The starting design is a nanobody (VHH) of 125 residues, set against a translation elongation factor-like protein from Candidatus Ryanbacteria, or possibly one domain of it.

Target sequence: MEEKEIGTVTHYYNRAGVAVIKLADSIHIGDLVKFKKGSGDVEQAVVSLQIDHQNIPSAQRGAEVAMKVSEHVKPGTRITRLA

Starting nanobody: QVQLVESGGGSVQAGGSLRLSCVASGDTFNIELMGWFRQAPGKEREGVAALNIGDGIIYYADSVKGRFTVSLDNAKNTVYLQMNSLKPEDTALYYCAAIVLSRGASGRLYQVRYWGQGTQVTVSA

The two are predicted to dock like this:
Amino acid sequence: MEEKEIGTVTHYYNRAGVAVIKLADSIHIGDLVKFKKGSGDVEQAVVSLQIDHQNIPSAQRGAEVAMKVSEHVKPGTRITRLA
Amino acid sequence: QVQLVESGGGSVQAGGSLRLSCVASGDTFNIELMGWFRQAPGKEREGVAALNIGDGIIYYADSVKGRFTVSLDNAKNTVYLQMNSLKPEDTALYYCAAIVLSRGASGRLYQVRYWGQGTQVTVSA
């Protein structure tokens, strides 16, 4: 699959299983994304997406978004969108 | 595995309505999200509407908000897209998609996206 870098993790909330991502490109509900970890990439779908605690269908570059993530991801982790 | 079969496409005049259906079969217990995407000639595929099965939250693209409605019939494993006030700009091949939770060889959970075959919607001026 083709990958496009779309952002970087800035925070992770362990109890909630939520990552905060600073976007360098757009993201939408239903996108497939990959977190680029040294131990092996984590693939998942965007099935939740929030800005300022409000559910949103998409966000543009420059925004910080929150999403549920399947595994721990540390700040600095790069995120790509799969085509 | 999950299979998705769309129906309900066709030709209508601007201002008309269509109702698309997408029937899911196979391992439907693991579906987390169902949604509709569309692709017009010469354009990128775009998301139209989606329903998160776990929390019931429905997402709409701004271009269809107020005109399109997503609904789910759990008993039939069928998601619907009611399209009202159709415009020529809505002309596209409409795909159903599902996000399905799977377990990999390591025991990790991951998501897989499945697509239907698509159903054509054509809106004339």
């Amino acid at each position: 699959m083709e990958e496009k870098e779309i952002g970087t993790v800035t925070h992770y909330y362990n109890r909630a299983g939520v990552a905060v991502i600073k976007l360098a490109d757009s993201i939408h509900i239903g996108d497939l994304v990959k977190f680029k970890k040294g131990s092996g990439d984590v693939e998942q779908a965007v099935v939740s997406l929030q800005i300022d605690h409000q559910n949103i269908p998409s966000a543009q570059r420059g925004a910080e978004v929150a999403m549920k993530v399947s595994e721990h991801v540390k700040p600095g982790t790069r995120i790509t969108r799969l085509a | 595995q999950v299979q998705l079969v769309e129906s309900g496409g066709g030709s209508v005049q601007a201002g008309g309505s269509l109702r698309l259906s997408c029937v899911a079969s196979g391992d439907t217990f693991n579906i987390e999200l169902m949604g509709w995407f569309r692709q017009a000639p010469g354009k990128e595929r775009e998301g139209v509407a989606a329903l998160n099965i776990g929390d019931g939250i429905i997402y709409y693209a701004d271009s269809v908000k107020g005109r399109f409605t997503v609904s789910l019939d759990n008993a039939k494993n069928t998601v619907y897209l009611q399209m009202n006030s159709l415009k020529p700009e809505d002309t596209a091949l409409y795909y159903c998609a599902a996000i399905v939770l799977s377990r990999g060889a390591s025991g990790r959970l991951y998501q897989v996206r499945y697509w239907g075959q698509g159903t054509q919607v054509t809106v004339s001026a």

Numbering runs sequentially along each chain, not by an antibody scheme. All structures and binding outcomes here are computational predictions, not measurements.

The nanobody sits across target strands and the loops beside them. From CDR1, L33 rests against target I29 and V47. In CDR2, N52 hydrogen-bonds to the backbone of target V47, I57 leans on target N55, and Y59 lies across target I29, N55, I56 and P57. In CDR3, I99 and Q111 meet target A45, with Q111 also bonding to its backbone. R108 forms a salt bridge with target E71, while R113 bonds to the backbone of target G30 and lies along target L32.

## Variant 1: positions 52, 99 and 110

With N52→Q, I99→E and Y110→W, the nanobody is far less likely to bind, by the model. It cannot be placed reliably on the target, so there are no new contacts to read. Lengthening N52 could spoil its bond to target V47, and glutamate puts a charge beside the methyl group of target A45, while Y110 had no stable contact to lose. The edits cannot be separated, and the starting design remains the parent sequence.

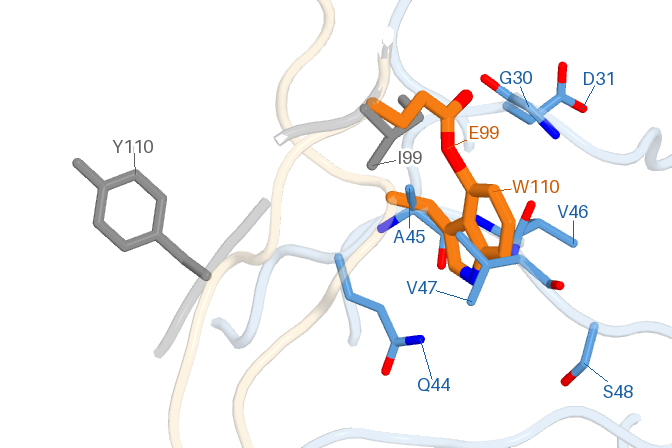
I99→E and Y110→W, laid onto the earlier pose near target G30, D31 and Q44 to S48, with old side chains gray, new ones orange and target residues blue. Only one of the repeated predictions is pictured each time, with dashes for its possible hydrogen bonds; only those that persist from model to model count as bonds in the text.

## Variant 2: position 50

A50→P improves the modelled interface greatly. This CDR2 alanine only grazed target I29, whereas the proline ring sits properly against it. A compact nonpolar group suits an isoleucine neighbour, so the gain plausibly comes from a closer fit, perhaps helped by a stiffer backbone. P50 enters the parent sequence.

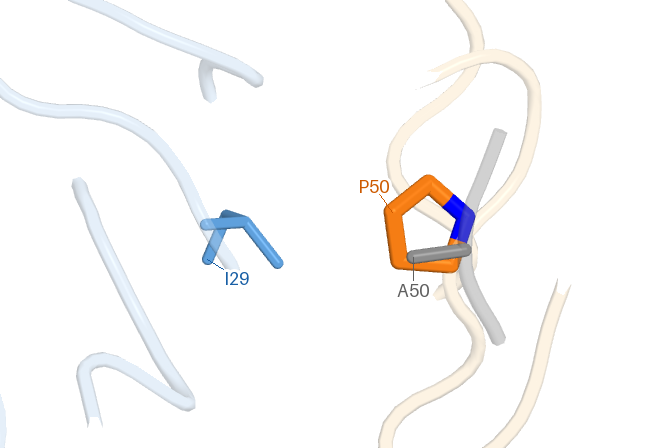
A50→P beside target I29.

## Variant 3: position 50

P50→K is expected to hurt badly. Lysine keeps contact with target I29 and even adds a hydrogen bond to its backbone. That bond probably cannot repay the cost of confining a long, charged side chain in a greasy spot. Proline stays.

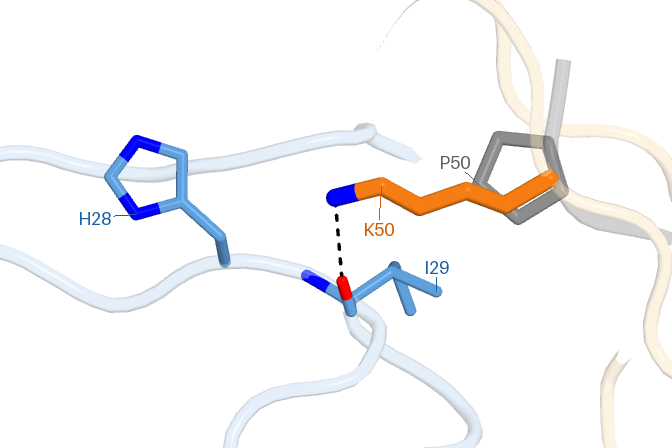
P50→K with target H28 and I29.

## Variant 4: positions 32, 104 and 105

Together, E32→Q, G104→R and A105→S make binding more likely, by the model. In CDR3, R104 forms a salt bridge with target E43, which glycine could not offer. Neither 32 nor 105 holds a lasting contact before or after. Elsewhere, R108 gains hydrogen bonds to the backbone of target G40 and D41, and L33 loses target I29. The new charge pair is an attractive explanation, but it is not isolated. All three edits are carried forward.

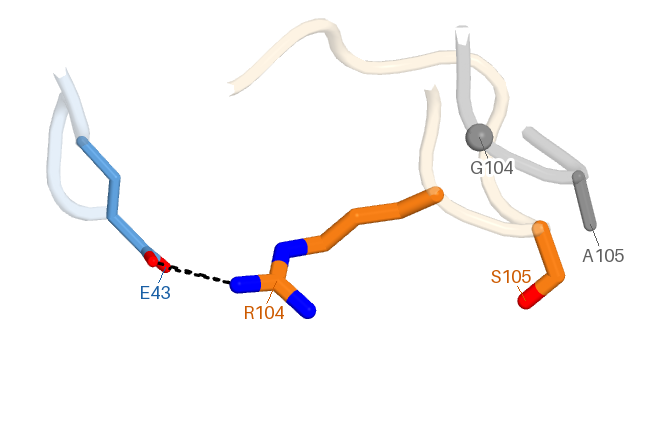
G104→R and A105→S near target E43.

## Variant 5: position 108

The edit R108→M makes the modelled interface deteriorate. Arginine lay against target G40, bonded to the backbone of G40 and D41, and paired with E71; methionine merely brushes E71. It has length but neither charge nor hydrogen-bond donors, which this acidic loop region seems to reward. The parent sequence keeps R108.

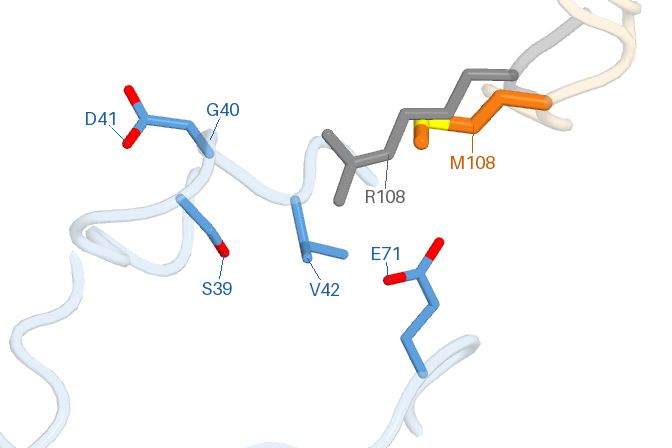
R108→M with target S39 to V42 and E71.

## Variant 6: positions 52, 57 and 99

Combining N52→T, I57→L and I99→T leaves the nanobody much less likely to bind, by the model. No dependable binding arrangement emerges. The original residues met target V47, N55 and A45 respectively, so several supports are disturbed at once. Variant 1 also changed both 52 and 99, which casts suspicion on those positions without singling out either. The edits are dropped.

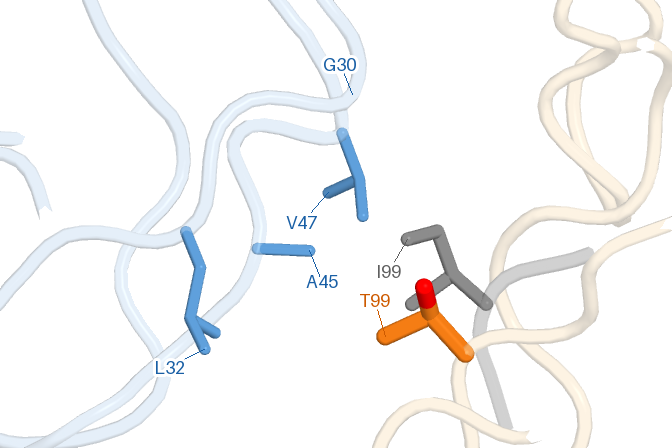
I99→T with target G30, L32, A45 and V47.

## Variant 7: positions 99, 108 and 111

I99→W, R108→T and Q111→M leave the modelled interface about as good as before. W99 keeps target A45 and adds contact and a backbone hydrogen bond at target G30, while R113 loses its own bond there. T108 gives up all of the arginine's contacts. M111 touches target A45 and V47, but loses Q44 and the bond to A45. Meanwhile L33 regains target I29, and binder D55 pairs with target K68. Gains and losses may simply cancel, and the parent sequence is unchanged.

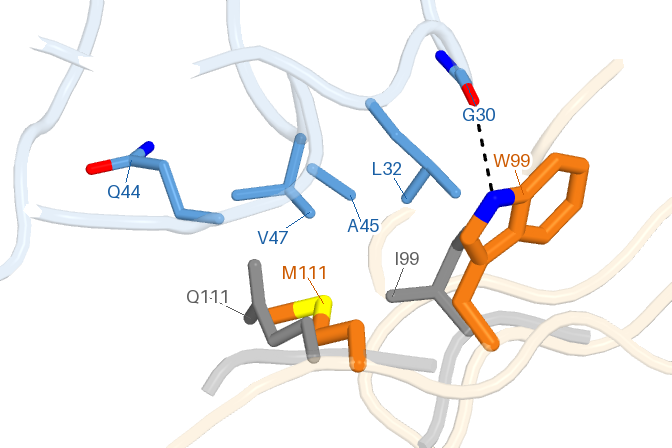
Q111→M and I99→W among target G30, L32, Q44, A45 and V47.

## Variant 8: positions 33, 57 and 59

The set L33→I, I57→S and Y59→V is expected to hurt a great deal. I33 still meets target V47, but S57 lets go of target N55, and V59 keeps target N55, I56 and P57 without reaching I29. N52 and R108 also lose their backbone bonds. New contacts appear, from the backbone of binder R45 to target H28, P50 to target P57 and I99 to target G30, but apparently do not compensate. The smaller CDR2 side chains are plausible culprits, and nothing is kept.

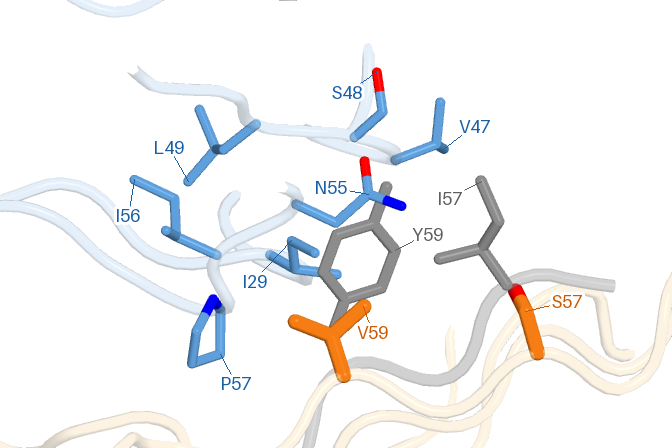
Y59→V and I57→S near target I29, V47 and N55 to P57.

## Variant 9: position 99

I99→L lowers the likelihood of binding, by the model. Leucine retains target A45 and adds target G30, so the contacts do not explain the loss. The change in branching may matter, although variant 7 accommodated tryptophan here alongside other edits. Isoleucine stays.

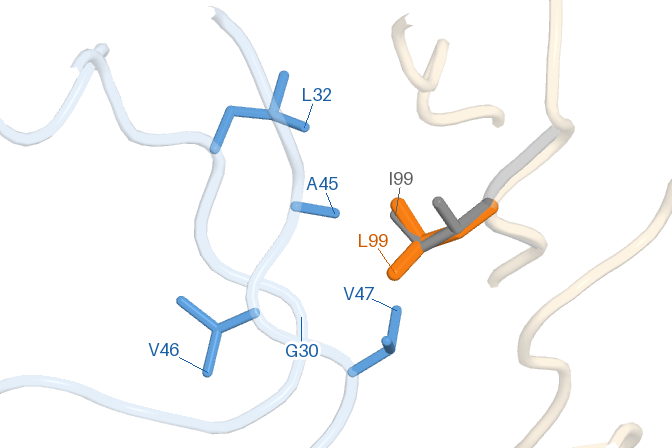
I99→L with target G30, L32 and A45 to V47.

## Variant 10: positions 109, 110 and 113

Under L109→Y, Y110→L and R113→L, the modelled interface deteriorates sharply. Position 109 loses its faint touch on target E43, while L110 settles more firmly against that residue. L113 only skims target G30, without arginine's backbone bond or its contact with target L32. The salt bridge from R104 to target E43 and the bond from R108 to target G40 go too. The loss of polar contacts across CDR3 is a likely cause, and the variant is set aside.

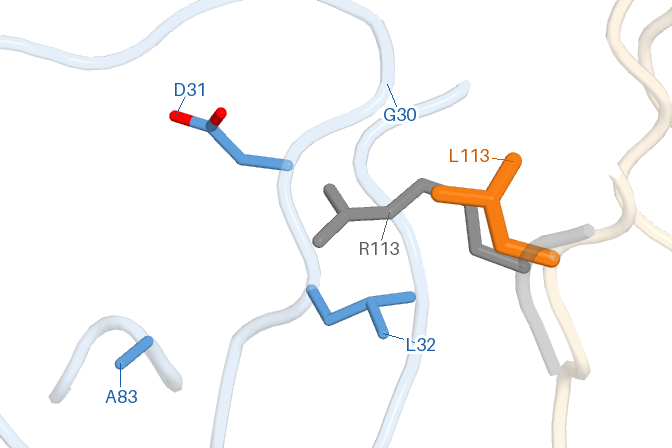
R113→L near target G30, D31, L32 and A83.

## Variant 11: positions 50, 57 and 101

P50→A, I57→D and L101→P are together expected to hurt severely. Alanine again makes only glancing contact with target I29. D57 stays against target N55 and adds a hydrogen bond to it, and 101 remains free of stable contacts. L33 picks up target I29, and I99 target G30. Given variant 2, removing P50 probably accounts for much of the loss, though the other edits may contribute. None is adopted.

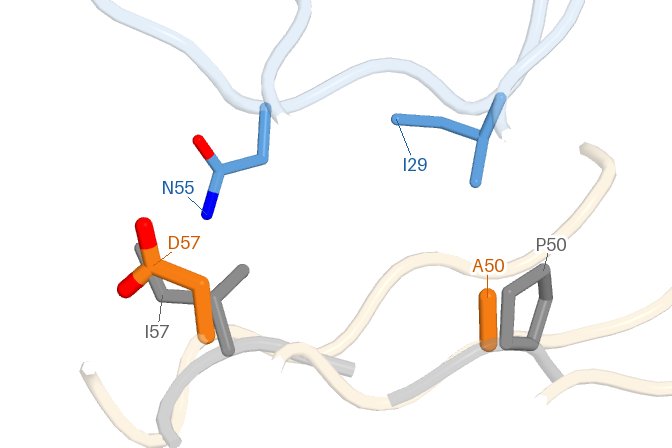
I57→D and P50→A with target I29 and N55.

## Variant 12: position 33

With L33→F, binding becomes far less likely, by the model. Phenylalanine keeps target V47 and also reaches target I29, so the contacts alone give no reason for the drop. A rigid ring may be too bulky between these branched side chains. Leucine is retained.

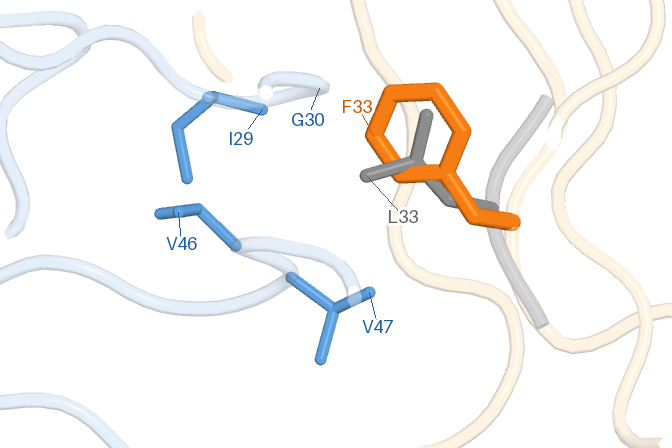
L33→F among target I29, G30, V46 and V47.

## Variant 13: position 113

R113→L on its own makes the modelled interface deteriorate markedly. Leucine still lies against target L32 but cannot bond to the backbone of target G30, and R108 loses its bond to target G40. Nonpolar contact alone appears insufficient here, and this edit could account for much of the loss in variant 10. R113 stays.

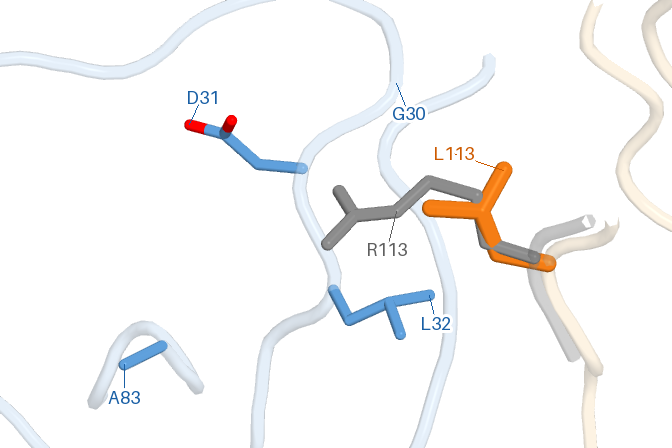
R113→L beside target G30, D31, L32 and A83.

## Variant 14: positions 58, 111 and 112

I58→T, Q111→S and V112→E are together expected to help. S111 preserves what glutamine did, touching target Q44 and A45 and bonding to the A45 backbone. Neither 58 nor 112 engages the target consistently, before or after. The contacts therefore leave the gain unexplained, though they show that a small residue can serve at 111. All three edits join the parent sequence.

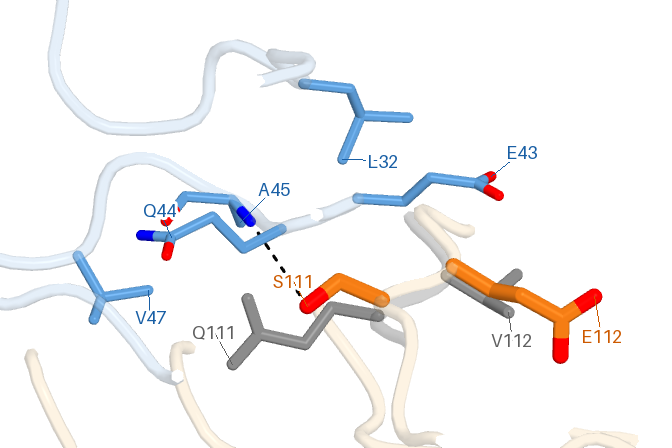
Q111→S and V112→E near target L32, E43 to A45 and V47.

## Variant 15: position 59

Y59→G makes the nanobody much less likely to bind, by the model. Tyrosine spanned target I29, N55, I56 and P57, whereas glycine scarcely reaches P57. R108 also loses its bond to target D41. The broad aromatic ring seems to be an anchor here, consistent with variant 8, and it is kept.

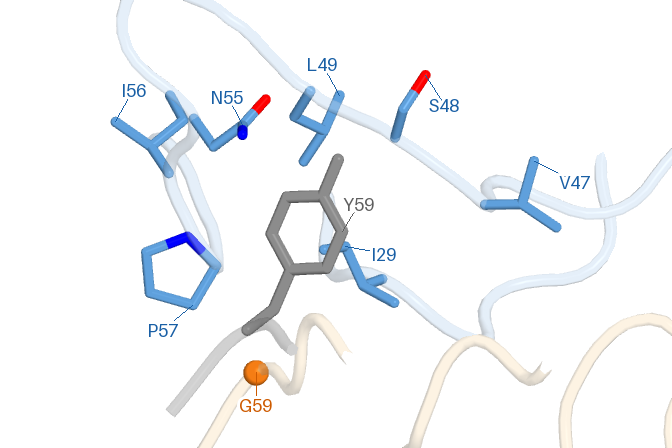
Y59→G near target I29, V47 to L49 and N55 to P57.

## Variant 16: positions 50, 111 and 113

After P50→L, S111→G and R113→K, the modelled interface deteriorates. L50 still meets target I29, and K113 keeps both the bond to target G30 and the contact with target L32. G111, however, loses the bond to target A45 and only brushes its surroundings, and I99 loses A45 too. Y110 gains target E43, and R108 is no longer close to the like charge of target K37. A looser hold around A45 is a reasonable but unproven explanation. The parent sequence stands.

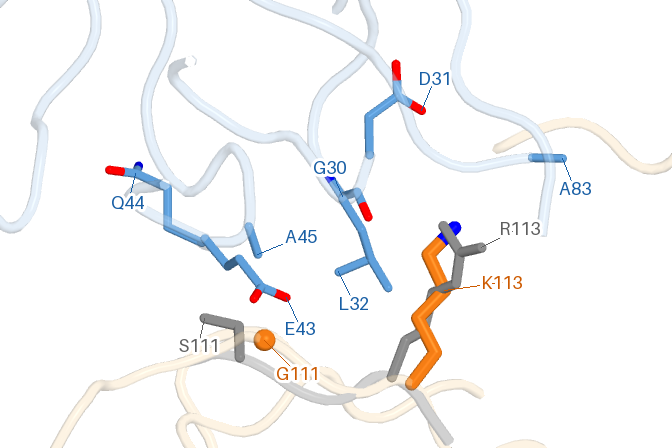
S111→G and R113→K with target G30 to L32, E43 to A45 and A83.

## Variant 17: position 112

E112→T is expected to make little difference. Neither side chain has a persistent target contact, which suggests that the charge at 112 is not what helped variant 14. Glutamate stays.

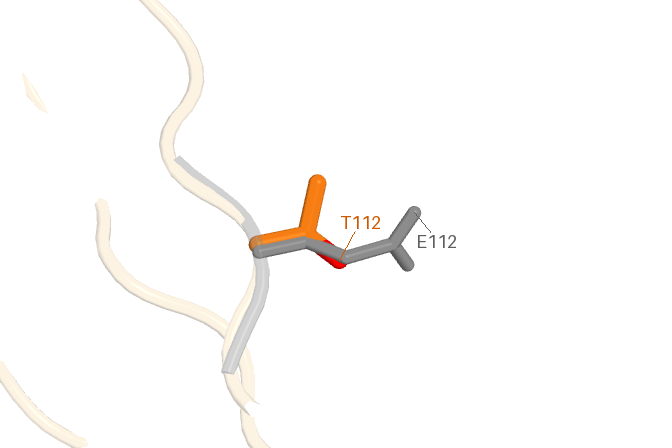
E112→T, with no target residue near enough to be drawn.

## The resulting design

The best design overall is variant 14, carrying E32→Q, A50→P, I58→T, G104→R, A105→S, Q111→S and V112→E. By the model, it is far more likely to bind than the start, and its interface is predicted with confidence. In this structure Q32 also rests against target V47, and R108 sits near the like charge of target K37.

Final nanobody: QVQLVESGGGSVQAGGSLRLSCVASGDTFNIQLMGWFRQAPGKEREGVAPLNIGDGITYYADSVKGRFTVSLDNAKNTVYLQMNSLKPEDTALYYCAAIVLSRRSSGRLYSERYWGQGTQVTVSA

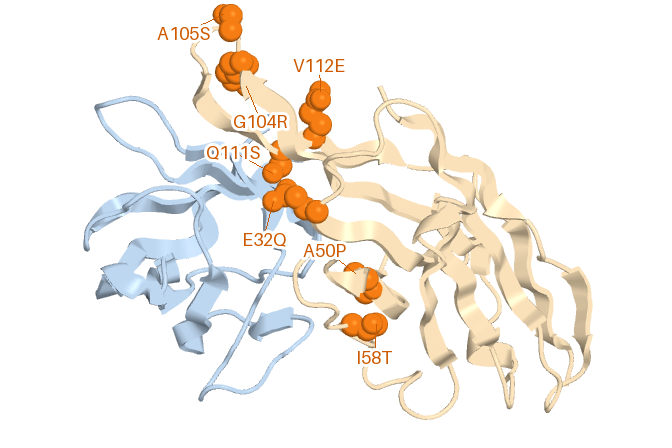
The whole final complex, with the target pale blue, the binder pale orange and side chains that differ from the start as orange spheres.

## What this target wants

The predictions favor closely fitted side chains over the target's nonpolar patch at I29, V47 and P57: proline at binder position 50, leucine at 33 and a broad tyrosine at 59. Against target A45 they prefer isoleucine to leucine at 99.

Around that patch, they favor hydrogen bonds to exposed target backbone, from R113 to G30, from S111 or Q111 to A45, and from N52 to V47, though N52 is never changed alone. Lysine preserves the contacts at 113, but only within a poorer variant. Toward the acidic residues they favor arginine, at 108 for target E71 and the G40–D41 backbone and, less certainly, at 104 for target E43. Position 112 appears tolerant.

The predictions argue against lysine at 50, phenylalanine at 33, stripping away the ring at 59, and simply swapping the arginines at 108 or 113 for nonpolar residues. Extra contacts alone are a poor guide, since K50, L99 and F33 each add some and are each expected to hurt.